Engineer: What surface does this minibinder cover on the Enterobacteriaceae choline transporter?

Target: MKRFMDDVIQPAMTLVQEELNKQGTISHISDAVEDRIRLEVDLGNELNFIYEVRLRGYSSPTFALAAMDNNEQQTEQHRYYRAEVYLKEGGQNYDVMGWNQEQLINDILDQYEKHLHFLHLVR

Starting binder: HSSFGPQTFPERVLVLRLLIIYVEVGGDFRAFARRARELGLSEAEIERYYREIAREPREFAAAQ

Analyst: Mainly two helical stretches, where the binder's first helix lies over the target's Leu15, Val16, Ile105, Leu109 and Leu116, beside acidic Asp110 and Glu113. Every structure and outcome here is computed, not measured. Each trial is compared with the parent, the best design so far.

Engineer: What does F9Y do in the first helix?

Analyst: It is predicted to diminish binding sharply. Binder Phe9 nestles against target Leu15, Val16, Glu19, Ile105 and Leu109, while the variant cannot be placed reliably. This mostly greasy site probably accommodates a hydroxyl poorly.

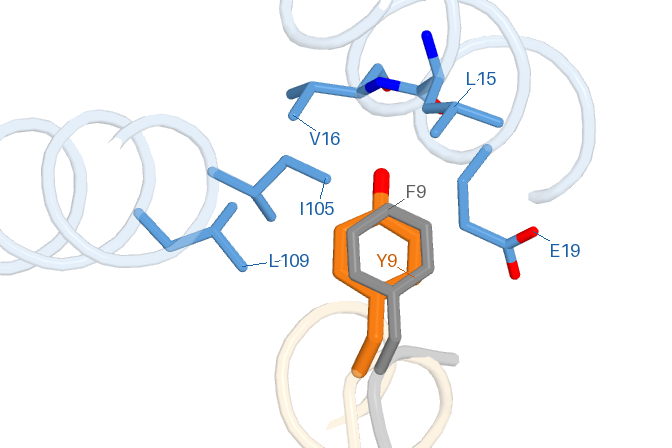
F9Y on the parent's pose, with the old side chain gray, the new orange, and target residues including Leu15 and Ile105 blue. Dashes in these pictures mark polar contacts in a single prediction; the description keeps to bonds found in a majority of the models.

Engineer: And R12K+L16Y+R17K, along that helix?

Analyst: A large predicted loss, with no dependable pose. In the parent, Arg12 forms salt bridges with target Asp110 and Glu113, Leu16 lies against target Leu109 and Tyr112, and Arg17 hydrogen-bonds to target Gln23's backbone. Lysine's shorter reach or tyrosine's bulk could be responsible.

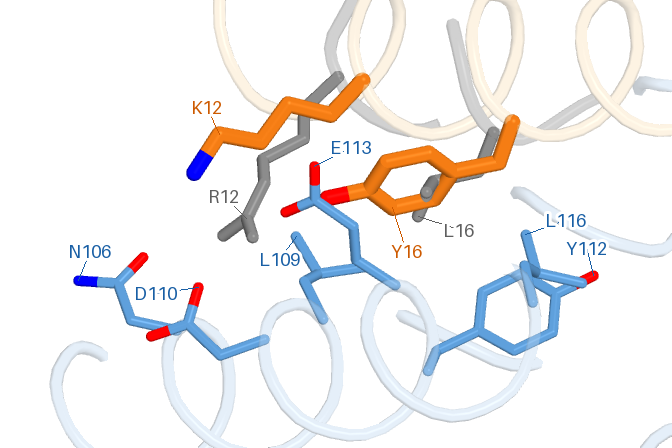
L16Y and R12K beside target Asp110, Tyr112 and Glu113.

Engineer: What about L16H+V23A+E56Q?

Analyst: It is predicted to be harmful. Binder His16 and Ala23 keep their predecessors' neighbours, and Gln56, in the third helix, gains a hydrogen bond to target His117. Polar histidine may suit leucine's site poorly, though no change is isolated.

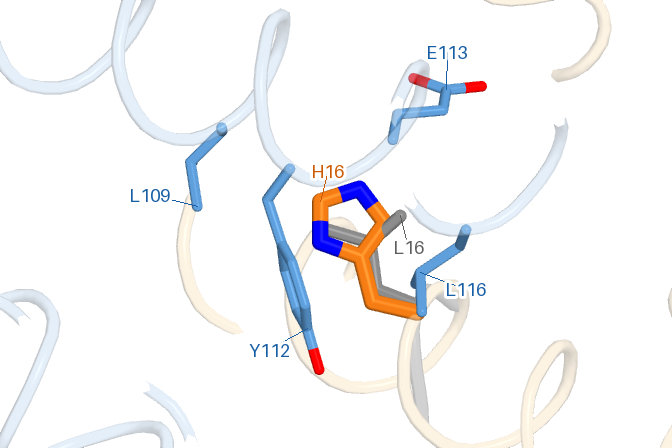
L16H among target Leu109, Tyr112, Glu113 and Leu116.

Engineer: How does R12E+I20P fare?

Analyst: The predicted loss is large. The binder docks differently, its position 12 leaving the acidic pair for target Gln23, and position 20 leaving target Leu116 for the Ile105 area. Charge repulsion and proline's disruption of the helix are both plausible causes.

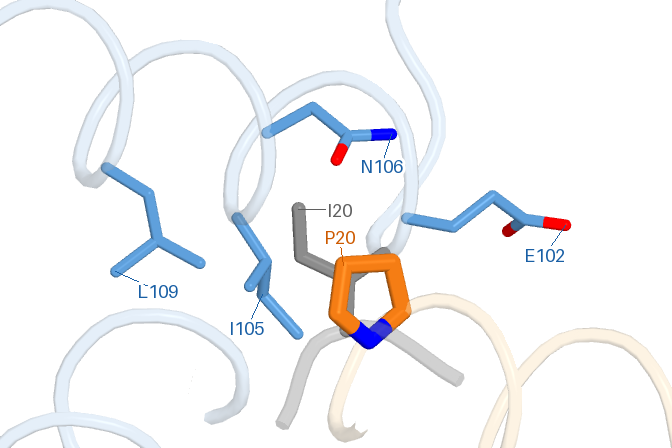
I20P near target Ile105 and Leu109, with the old binder laid onto the new pose.

Engineer: What about R17L?

Analyst: It is predicted to be harmless, and the parent stays. Binder Leu17 rests against target Gln23 without arginine's hydrogen bond, suggesting that bond is dispensable.

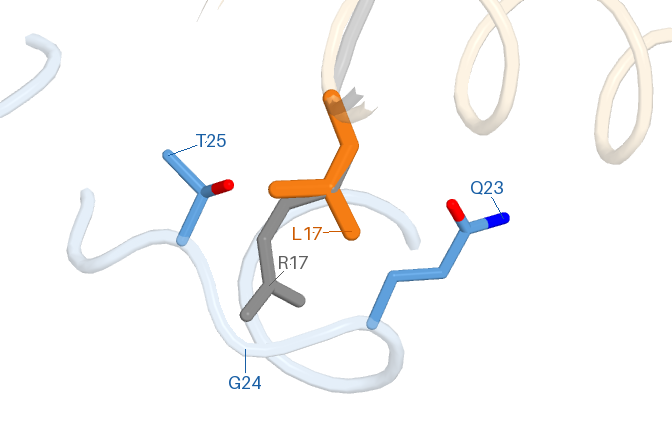
R17L beside target Gln23, Gly24 and Thr25.

Engineer: And L14I+L16Q?

Analyst: The pair is predicted to diminish binding greatly, leaving no trustworthy pose. Binder Leu14 bonds to target Gln23 through its backbone, which isoleucine could also do. I suspect polar glutamine in Leu16's hydrophobic site, although isoleucine's branching might disturb the helix.

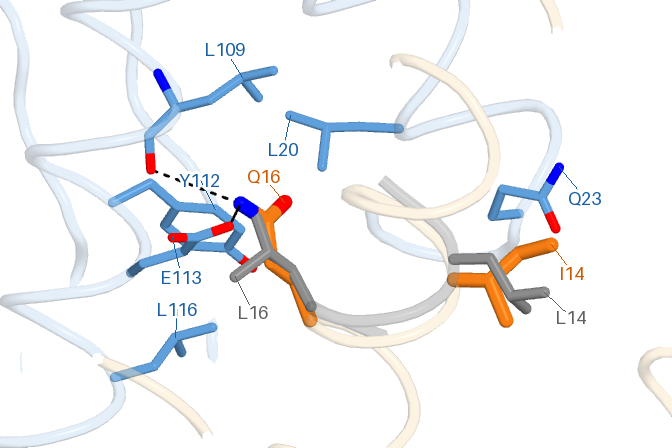
L16Q and L14I with target Gln23, Leu109 and Tyr112.

Engineer: What comes of F9M+R12Q?

Analyst: A large predicted loss, and the binder's placement becomes uncertain. It gives up both Phe9's ring and the charge that pairs its Arg12 with the target's acids.

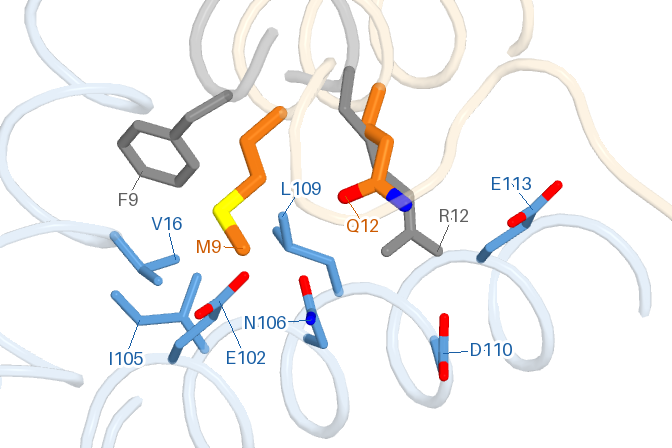
F9M+R12Q on the parent's pose, near target Ile105, Asp110 and Glu113.

Engineer: And F9M alone?

Analyst: That is predicted to be harmless, though it is not carried forward. Binder Met9 still touches target Leu15, Glu19 and Ile105, so a flexible hydrophobic residue apparently suffices. This implicates R12Q in the previous trial, at least alongside methionine.

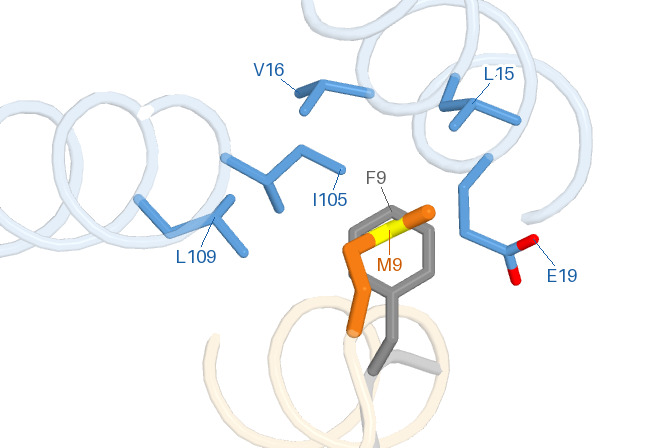
F9M against target Leu15, Glu19 and Ile105.

Engineer: What does E56L do in the third helix?

Analyst: Predicted binding is about level, so the parent stands. Binder Glu56 has no stable contact; leucine reaches target His117, but binder Leu19 loses that same partner, perhaps cancelling any benefit.

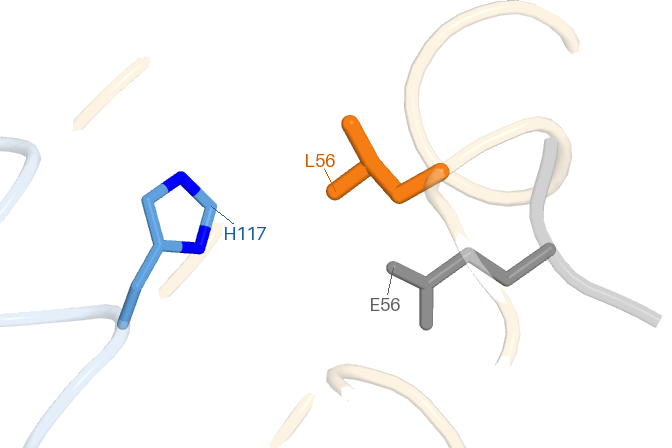
E56L by target His117, with the old binder laid onto the new pose.

Engineer: How about R12F+V13F+V23T?

Analyst: It is predicted to be very harmful, with no convincing pose. Phenylalanine cannot replace binder Arg12's salt bridges, and may crowd Val13's site against target Glu19, Leu20 and Gln23. Threonine also adds polarity where binder Val23 meets target His120.

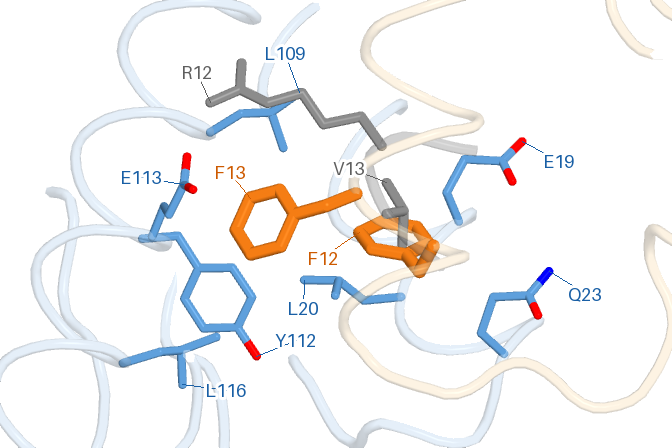
V13F and R12F near target Glu19, Leu20 and Glu113.

Engineer: And I20Q+D28S?

Analyst: This is predicted to boost binding and becomes the parent. Binder Gln20 keeps isoleucine's contact with target Leu116 and also reaches Leu43 in a target loop. The binder's loop position 28 has no lasting contact either way. The added reach may help, but either change could be responsible.

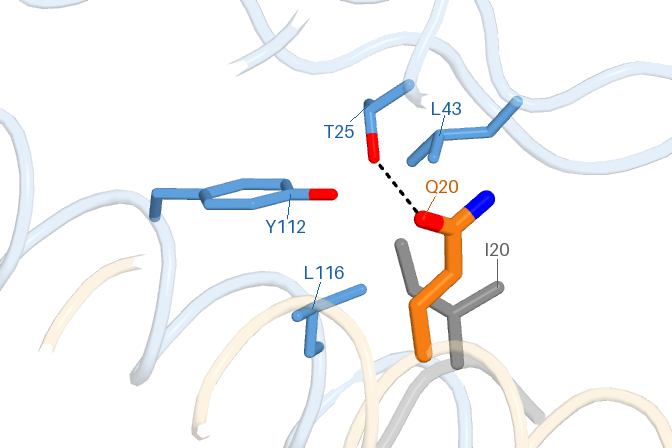
I20Q with target Thr25, Leu43 and Leu116.

Engineer: What does P57K do in the third helix?

Analyst: It brings a predicted gain and is kept. Binder Pro57 touches target His120, whereas lysine hydrogen-bonds to the backbone of target Leu116, His117 and Leu119. Its amine plausibly suits the free carbonyls near that helix's end. Binder Phe60 also gains target Phe118, while binder Tyr22 loses His120.

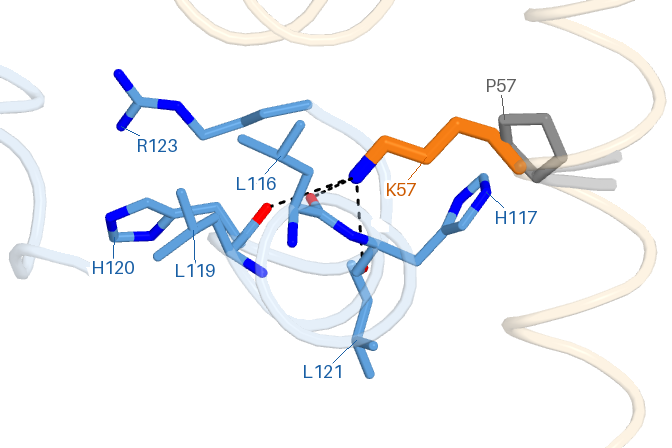
P57K beside target Leu116, His117, Leu119 and His120.

Engineer: What about F9Y+V23A+G27D?

Analyst: The predicted loss is severe. The pose shifts: binder Tyr9 meets only target Glu102 and Ile105, Ala23 loses valine's contacts, and loop residue Asp27 grazes target His120. The binder's Leu14 also loses its bond to target Gln23. This fits F9Y's earlier result, although the other changes may contribute.

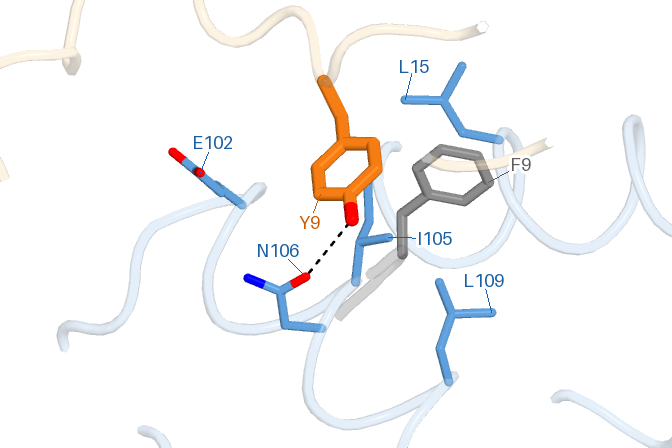
F9Y near target Glu102 and Ile105, with the old binder laid onto the new pose.

Engineer: And A62L?

Analyst: It is predicted to be neutral, and the parent stays. Neither side chain at this third-helix position holds a contact with the target.

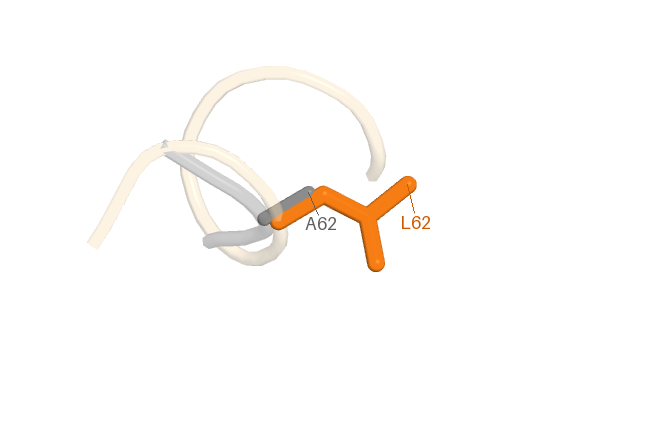
A62L, with no target residue near enough to draw.

Engineer: How does Y22H+G27A+F60Y fare?

Analyst: It is predicted to diminish binding substantially. The binder adopts another pose, where its previously unengaged position 22 hydrogen-bonds to target Gln23 and Tyr112. Its position 60 keeps target His117 but trades Phe118 and Leu121 for His120, and position 27 stays clear. Lost hydrophobic packing may matter, but the changes cannot be separated.

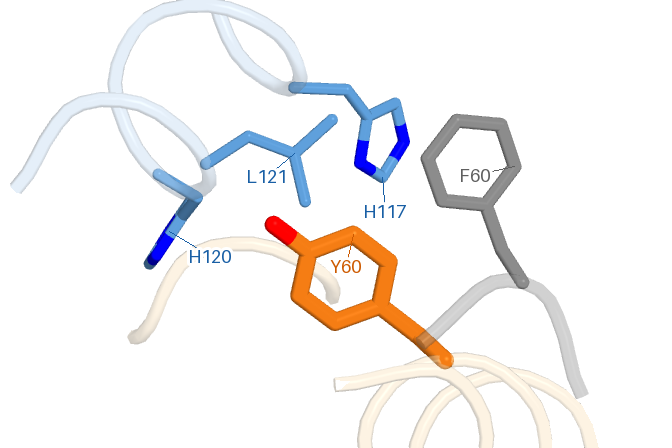
F60Y near target His117, His120 and Leu121, with the old binder laid onto the new pose.

Engineer: What about Q20L+K57V+R58Y?

Analyst: It is predicted to be helpful and is carried forward. Binder Leu20 keeps target Leu43 and Leu116, dropping the parent's hydrogen bond to Thr25. Binder Val57 gives up lysine's backbone bonds and lies against target His117 and His120. Binder Tyr22 regains His120, while position 58 remains unengaged. Hydrophobic packing may outweigh the lost bonds, though credit belongs to the combination.

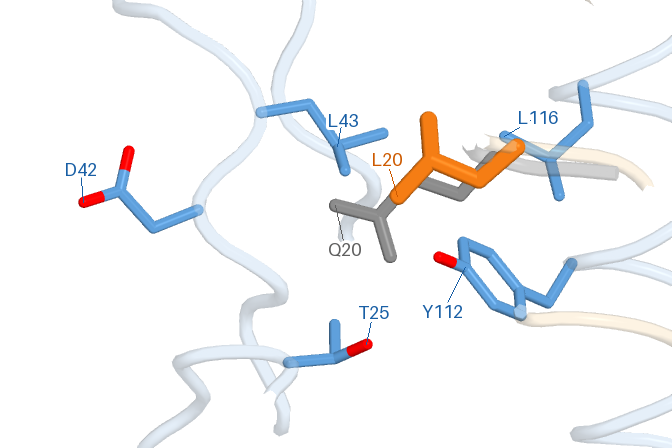
Q20L with target Thr25, Leu43 and Leu116.

Engineer: Which design is best overall?

Analyst: That one, a large predicted gain over the start, with a confidently modelled interface. It carries I20L+D28S+P57V+R58Y.

Final binder: HSSFGPQTFPERVLVLRLLLIYVEVGGSFRAFARRARELGLSEAEIERYYREIAREVYEFAAAQ

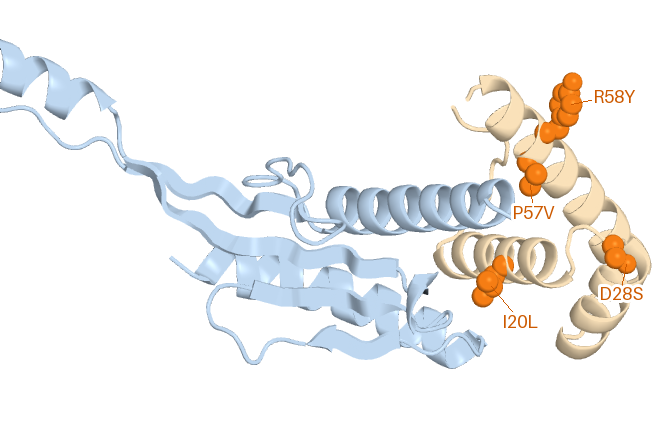
The final complex, with the target pale blue, the binder pale orange, and side chains differing from the start as orange spheres.

Engineer: So what does this target want from a binder?

Analyst: The predictions favor a first helix with phenylalanine or methionine at 9 against target Leu15 and Ile105, and arginine at 12 facing target Asp110 and Glu113. They favor keeping the binder's small Val13 and hydrophobic Leu16, though these, like Arg12, change only in combinations. Binder position 20 does well spanning target Leu43 and Leu116, as leucine or glutamine.

On the binder's third helix, Lys57 or, in the final combination, Val57 engages the area around target His117, while Phe60 covers target Phe118 and Leu121. Binder positions 17, 56 and 62 tolerate leucine without predicted benefit.

The predictions disfavor tyrosine at 9, and combinations that replace Arg12, enlarge Val13, make position 16 polar or put proline at 20. New hydrogen bonds alone do not ensure a predicted gain.